# Side-chain changes in a minibinder against an Hpt domain-containing protein

The target was an Hpt domain-containing protein from Gammaproteobacteria, and the sequence used may represent one domain of it.

Target sequence: MTSDQLLILPLLDKSVIQTMSNDVGADTCQQLSLLFIHELEQLLQKISLAIEQQQVSDVIDAVHILKNSAALYGAARLAWIASEIHEDTSYTTTELLQRSGDLVNIAQQTLFRYQAHFKDENKRKGFND

Starting minibinder, 63 residues: MSLELAAEFQRRFLTQYRENGGKLNPAIIRRIRADIRQAMADQMNAEDKVDFEKIFDFFVKML

A model of the two together, with the target as the first chain:
Amino acid sequence: MTSDQLLILPLLDKSVIQTMSNDVGADTCQQLSLLFIHELEQLLQKISLAIEQQQVSDVIDAVHILKNSAALYGAARLAWIASEIHEDTSYTTTELLQRSGDLVNIAQQTLFRYQAHFKDENKRKGFND
Amino acid sequence: MSLELAAEFQRRFLTQYRENGGKLNPAIIRRIRADIRQAMADQMNAEDKVDFEKIFDFFVKML
Repeated sequence: MTSDQLLILPLLDKSVIQTMSNDVGADTCQQLSLLFIHELEQLLQKISLAIEQQQVSDVIDAVHILKNSAALYGAARLAWIASEIHEDTSYTTTELLQRSGDLVNIAQQTLFRYQAHFKDENKRKGFND
Repeated sequence: MSLELAAEFQRRFLTQYRENGGKLNPAIIRRIRADIRQAMADQMNAEDKVDFEKIFDFFVKML
């Protein structure tokens, strides 16, 4: 059940973040995660505008980019809904735009979750001295 | 590796991943690695090149 799968998936998969940190080092992991946060902010604005303007092709293009970026960084819930929208050819225009609104909600939650996770890391390192 | 270099690397990686139909077999992986390594060689110092290989391997693992 796709709806049930969505509710189970994490906004931020900590095991992916830990694997990235182990593989590339903590400083590089933080830089890549900041890149994801900035990209997510930009794509959110782009998708929201495309929905408002009912530009379905622009929504699909931006969602496709978001799908792959979310997968790289362990944003499992976001990656799943982005994949559903990108791969399901049975949506009417209205259904796709409505589901893309659900994606925007999940992307906003994902953004806050990643910002909170990496803001706490910065405080522990004392970057504000 | 600077955030600017990391952003360019990720953009290039995902573009080629998409152009190969979301497929990462050993031949495709070798081609993508070589293409990006060549395209960005002038922008990377020695430490960046080590970081490049580590990040590339991580991205392959995730996809």

The site lay on the target's helices, where Val16, Met20, Val24, Leu32, Leu35 and Leu72 offered nonpolar surface alongside the polar Asp23, Glu39, His64 and Asn68. The binder met it mainly with helices 1 and 3. All structures and outcomes here were computed rather than measured, so each statement about binding is a prediction drawn from a modelled interface. In each round, a script applied changes to the working design, the best sequence up to that point.

## The contact faces of helices 1 and 3

Round 1 combined Ala6Glu and Leu14Asn in helix 1 with Lys54His in helix 3, and predicted affinity decreased sharply. Leu14 had rested on target Asn68 and Leu72, Lys54 had lain against target Val24, and Ala6 had grazed target Leu32 and Leu35. The variant could not be placed reliably. Bringing a charge and an amide beside leucines was plausibly unfavorable, and the starting sequence remained the working design.

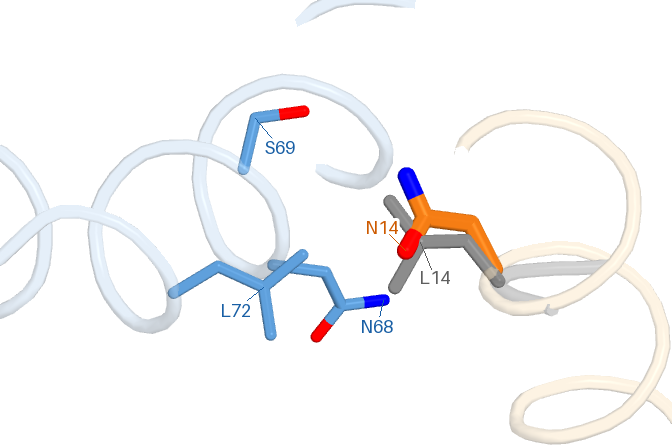
Leu14Asn, overlaid on the working design's pose, near target Asn68, Ser69 and Leu72, with the old side chain gray, the new one orange and target residues blue. Throughout, dashed lines are the polar contacts of just the one model drawn; a bond that most other predictions lack is treated as absent in the text.

Round 2 introduced Tyr17Arg in helix 1 with Phe58Arg and Lys61Asn in helix 3, giving a large decrease in predicted affinity. Tyr17 had touched target Asn68, Phe58 had covered target Thr19, Met20 and Asp23, and Lys61 had formed a salt bridge with that aspartate. No dependable complex emerged. Removing aromatic surface together with the lysine's charge may have been responsible, and the changes were dropped.

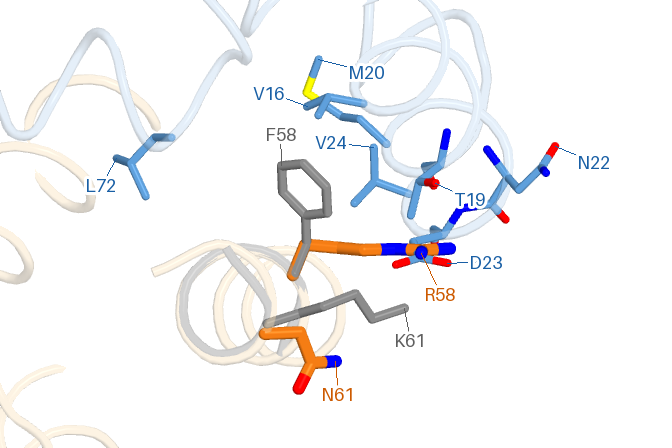
Phe58Arg and Lys61Asn, overlaid on the working design's pose, near target Thr19, Met20 and Asp23.

In round 3, Arg11Met and Leu14Phe, both in helix 1, left predicted affinity essentially unchanged. Binder position 11 made no lasting contact with either side chain, while Phe14 sat on target Asn68 and Leu72 as leucine had. Binder Phe58 gained contact with target Leu72, but Gln10 lost its packing on target Leu72 and Tyr73, and Met1 its backbone hydrogen bond to target Gln31. The ring appeared to be tolerated, although neither change was kept.

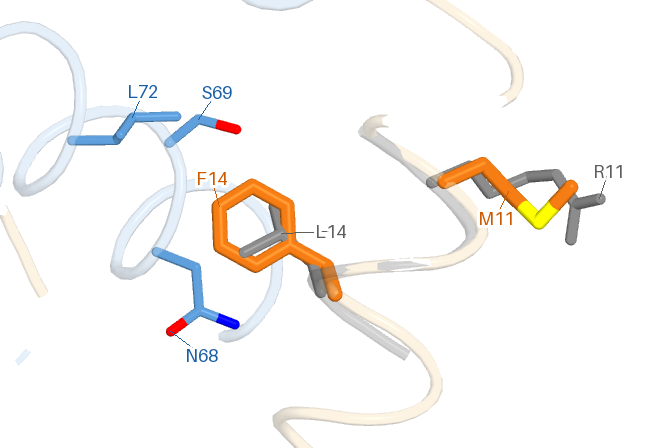
Leu14Phe and Arg11Met, shown with target Asn68, Ser69 and Leu72.

Round 4 placed Asp51Asn, Phe59Val and Lys61Tyr in helix 3. Predicted affinity decreased steeply, and the set was discarded. Asp51 had only brushed target Thr28, whereas Phe59 had pressed on target Leu72 and Lys61 had paired with target Asp23. The new binding mode was uncertain, but valine has less reach than phenylalanine and tyrosine cannot supply a salt bridge, so either loss could have contributed.

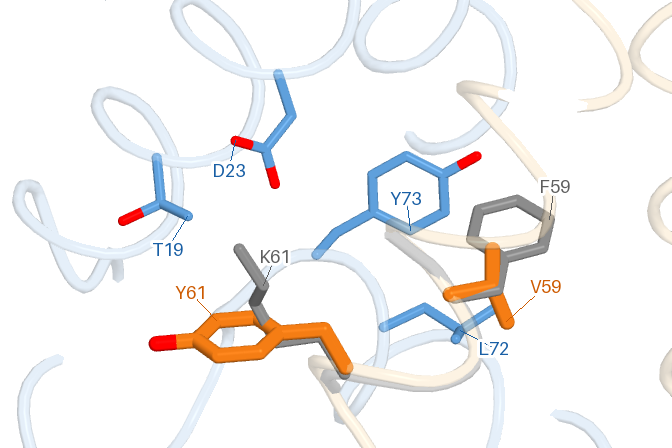
Lys61Tyr and Phe59Val, overlaid on the working design's pose, near target Thr19, Asp23, Leu72 and Tyr73.

With Ala7Val and Lys61Asn in round 5, predicted affinity decreased greatly. Ala7, in helix 1, had fitted against target Leu35, where a branched side chain may have been crowded, and asparagine removed the charge facing target Asp23. With no trustworthy pose, these explanations could not be separated. The working design stood.

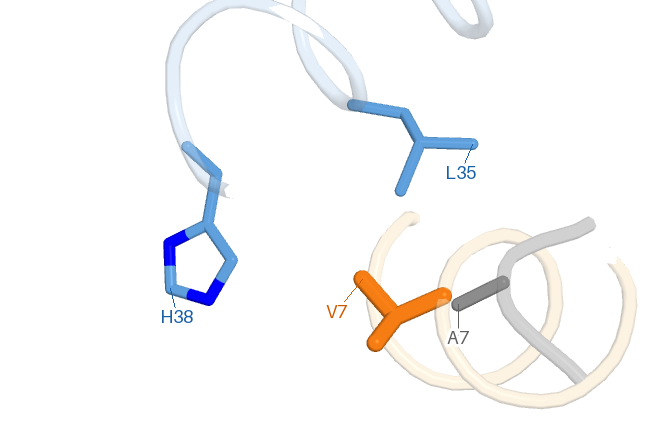
Ala7Val beside target Leu35 and His38.

## The chain ends and neighboring helical positions

Round 6 altered the C-terminus through Lys61Arg, Met62Ile and Leu63Ala, and a large decrease in predicted affinity followed. Arg61 preserved the salt bridge to target Asp23. However, Ile62 kept target Leu72 while losing methionine's contact with target Val16, and Ala63, in the terminal loop, only skimmed the Leu72 on which leucine had rested. Binder Gln10 also lost that target residue. Thinner nonpolar packing was a likely cause, and the variant was set aside.

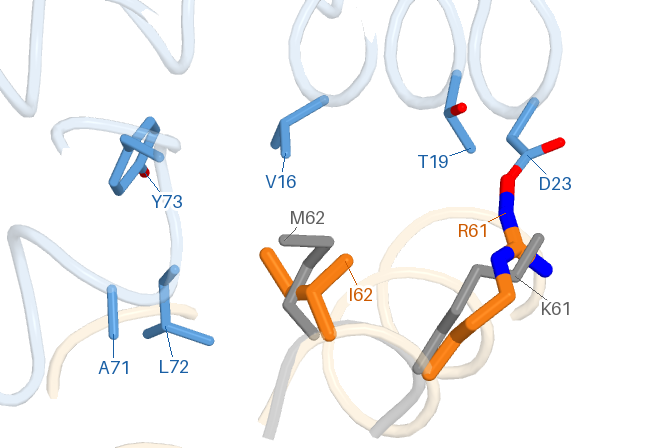
Met62Ile and Lys61Arg with target Val16, Thr19, Asp23 and Leu72.

Arg18His, Ile55Val and Leu63Tyr made up round 7, in which predicted affinity decreased. In helix 1, His18 stayed against target His64 and added hydrogen bonds to it and to target Asn68. Tyr63 retained target Leu72, and both packed against and hydrogen-bonded to Asn68, including its backbone. In helix 3, Val55 kept target Val24 and Leu32 but lost Thr28, and binder Met1 lost its bond to target Gln31. The new hydrogen bonds may not have repaid the cost of taking polar groups out of water. Nothing was carried forward.

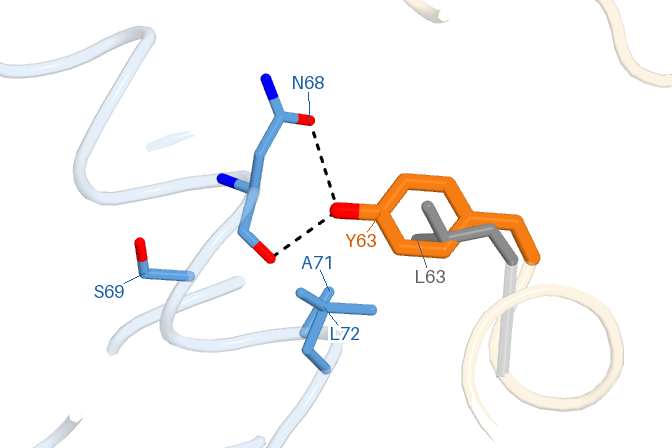
Leu63Tyr beside target Asn68, Ser69, Ala71 and Leu72.

Round 8 paired Met1Phe, at the N-terminus, with Ile55Val, and predicted affinity held about level. Phe1 lay on target Thr28 in place of the backbone bond to target Gln31, while Val55 again gave up Thr28. Binder Phe59 gained target Leu32, and Gln10 lost target Leu72. Valine was thus tolerable in this setting, perhaps because other packing compensated, but the pair was not adopted.

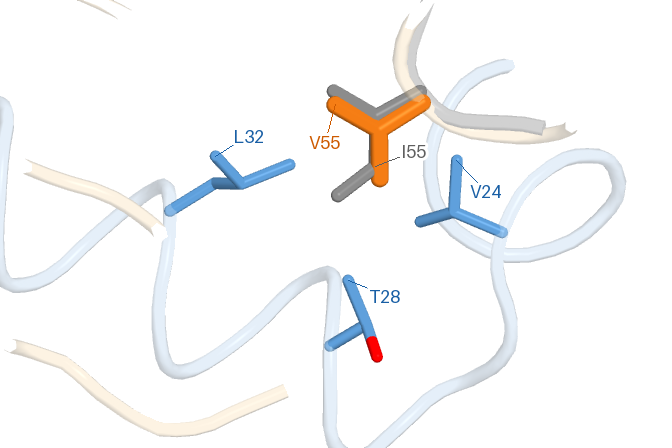
Ile55Val with target Val24, Thr28 and Leu32.

## Helical positions around target Asp23, Glu39 and Leu72

Round 9 brought Lys54Met, Phe58Tyr and Lys61His into helix 3. Predicted affinity decreased substantially, and no reliable arrangement was found. The original residues had covered the target stretch containing Thr19, Met20, Asp23 and Val24. Histidine, mostly uncharged at neutral pH, would be a weaker partner for the aspartate, and a tyrosine hydroxyl might sit poorly near the methionine. All three changes were dropped.

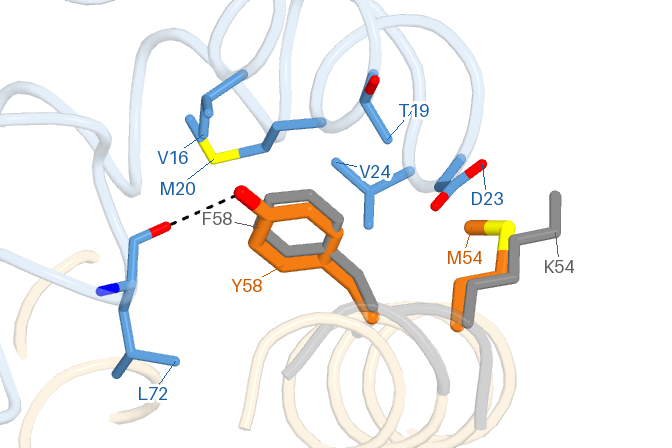
Phe58Tyr and Lys54Met near target Thr19, Met20, Asp23 and Val24.

In round 10, Gln10Lys, Lys61Glu and Leu63Phe sharply decreased predicted affinity and were rejected. From helix 1, Gln10 had hydrogen-bonded to target Glu39 and Tyr73 while nestling among target Leu35, Leu72 and Tyr73. The variant's pose was unresolved. Lysine may have fitted this partly nonpolar niche badly, Glu61 probably repelled target Asp23, and the effect of a ring at binder position 63, beside target Leu72, remained unknown.

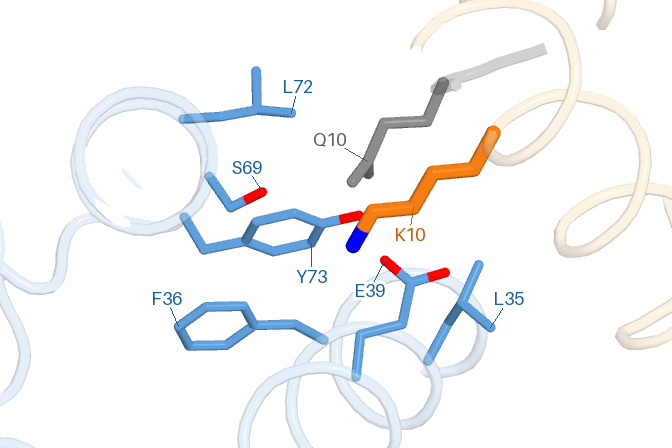
Gln10Lys among target Leu35, Glu39, Leu72 and Tyr73.

Round 11 made the helix 1 changes Phe9Leu and Arg12Lys, and predicted affinity decreased. Neither position held a steady contact with the target before or after, although binder Ile55 lost its packing on target Val24. The contacts offered little explanation, leaving an indirect effect on the binder's fold as one possibility. The working design was retained.

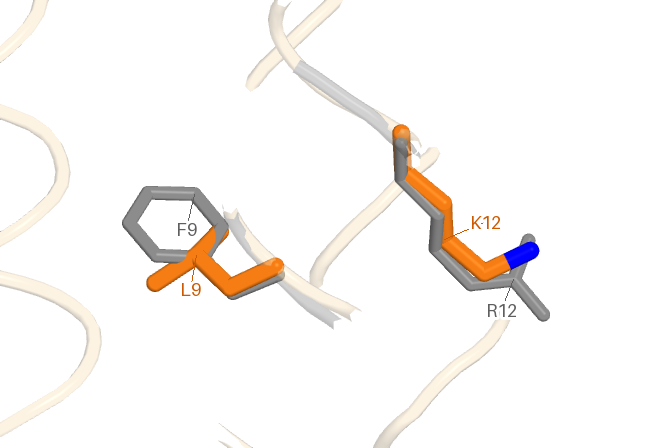
Phe9Leu and Arg12Lys, with no target residue near enough to be drawn.

Leu14Phe returned with Phe59Ala in round 12, producing a steep decrease in predicted affinity. Both original side chains had touched target Leu72, and the variant had no credible placement. Because Phe14 had been tolerated in round 3, removal of the ring at binder position 59 was the likelier cause. The pair was discarded.

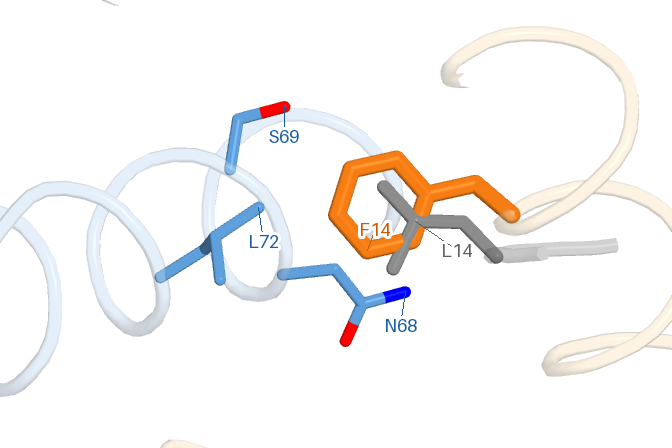
Leu14Phe near target Asn68, Ser69 and Leu72.

Round 13 joined Leu3Val to Leu14Phe, and predicted affinity again decreased greatly. Phe14 kept the contacts seen in round 3, and Phe58 again reached target Leu72. Early in helix 1, however, Leu3 had rested on target Leu35, whereas Val3 merely grazed it and target Gln31. Binder Met1, Ala7 and Gln10 also lost contacts with target Gln31, Leu35 and Leu72, respectively. Valine, shorter and less suited to a helix, may have loosened this end of the interface. Neither change was kept.

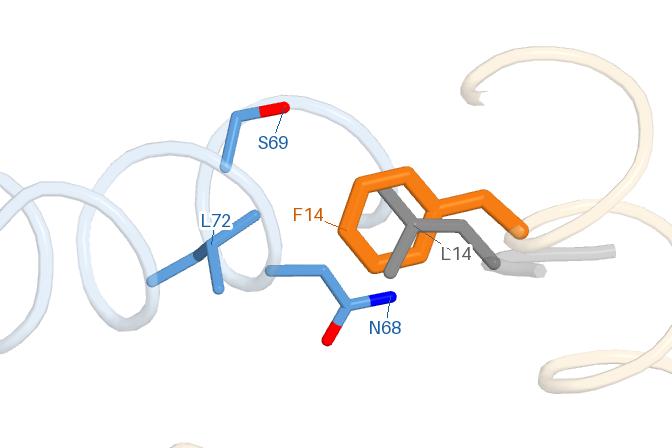
Leu14Phe with target Asn68, Ser69 and Leu72.

## The margins near target His64 and Thr28

Round 14 tested Arg18His with Met62Asp. The decrease in predicted affinity was large, and the working design stood. Arg18 had leaned on target His64, and Met62 on target Val16 and Leu72. This variant could not be positioned with confidence, although His18 had been compatible with a defined pose in round 7. A carboxylate facing nonpolar side chains was therefore the more probable liability.

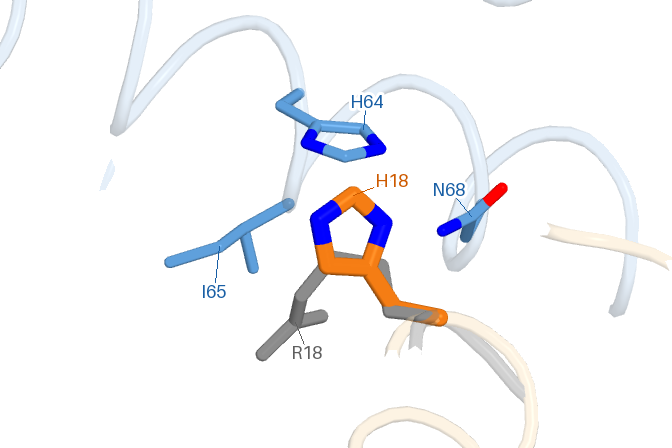
Arg18His, overlaid on the working design's pose, near target His64, Ile65 and Asn68.

Round 15 combined Leu14Phe with Gly22Asp, in the loop after helix 1, and Ile29Thr, in helix 2. Predicted affinity increased, and all three entered the working design. Where glycine had made no stable contact, Asp22 packed against and hydrogen-bonded to target His64 and formed a salt bridge with target Lys67. Phe14 held target Asn68 and Leu72, and binder position 29 remained without a steady partner. Binder Leu3 shifted from target Leu35 to Gln31, while target Leu72 gained binder Phe58 and lost Gln10. Since Phe14 had brought no gain in round 3, the aspartate was the most plausible source of improvement, though it was never tested alone.

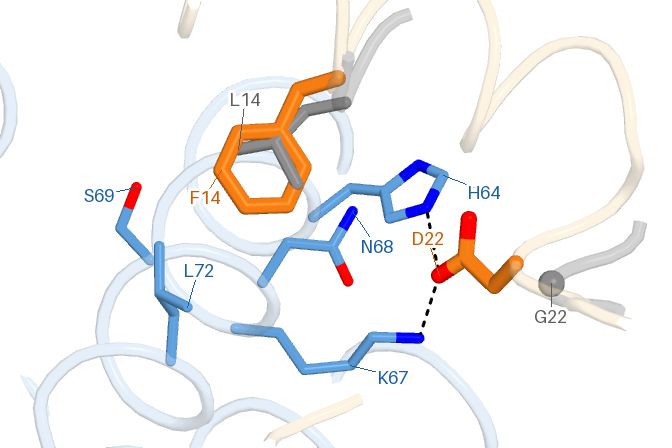
Leu14Phe and Gly22Asp with target His64, Lys67, Asn68 and Leu72.

Round 16 added Ala6Met and Leu63Met to that design, and predicted affinity increased further. Ala6 had scarcely reached target Leu32 and Leu35, whereas Met6 settled against target Thr28, Gln31 and Leu32. Leu63 by then only brushed target Asn68, Ala71 and Leu72, and Met63 packed against each. Long, flexible, nonpolar side chains appeared to fill space left open at both positions, although their contributions could not be separated. Both were kept.

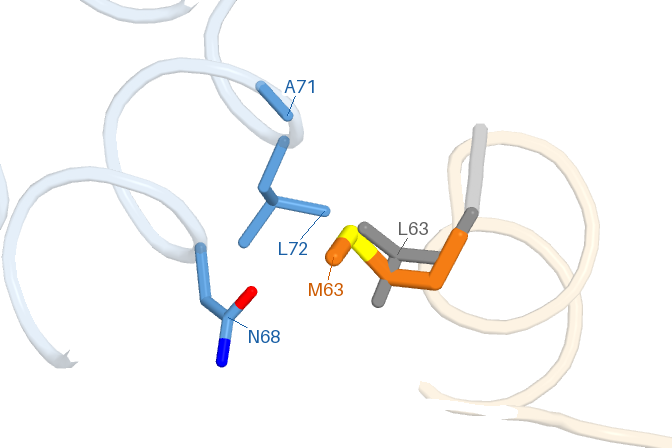
Leu63Met beside target Asn68, Ala71 and Leu72.

## The interface as a whole

The best design was that of round 16, carrying Ala6Met, Leu14Phe, Gly22Asp, Ile29Thr and Leu63Met. Its predicted affinity was far above that of the start, and its interface was modelled with confidence.

Final sequence: MSLELMAEFQRRFFTQYRENGDKLNPAITRRIRADIRQAMADQMNAEDKVDFEKIFDFFVKMM

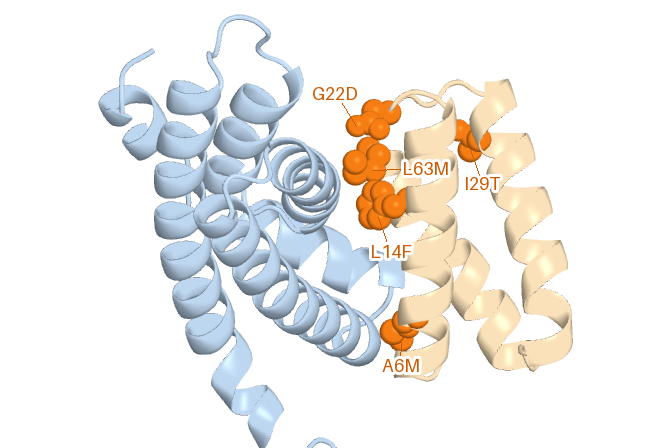
The final complex, with the target pale blue, the binder pale orange and side chains that differ from the start as orange spheres.

The predictions favored a binder that surrounds target Leu72 with sizeable nonpolar side chains: leucine or phenylalanine at position 14, phenylalanine at 58 and 59, and methionine at 62 and 63. Binder Leu3, Met6, Ala7 and Ile55 covered the target surface from Val24 to Leu35, while Tyr17 and Arg18 rested on target Asn68 and His64. The favored polar partners were binder Gln10 for target Glu39 and Tyr73, Asp22 for target His64 and Lys67, and Lys61 for target Asp23. Every variant that replaced Lys61 fared far worse, although each also carried other changes.

The predictions disfavored sets that put charged or polar residues at binder positions 6, 14, 58 or 62, or smaller side chains at 3, 59 or 63, and extra hydrogen bonds did not guarantee a gain. Because changes always came in groups, these preferences remain inferences, but together they favored preserving the nonpolar center, extending packing at its margins and matching the charges around it.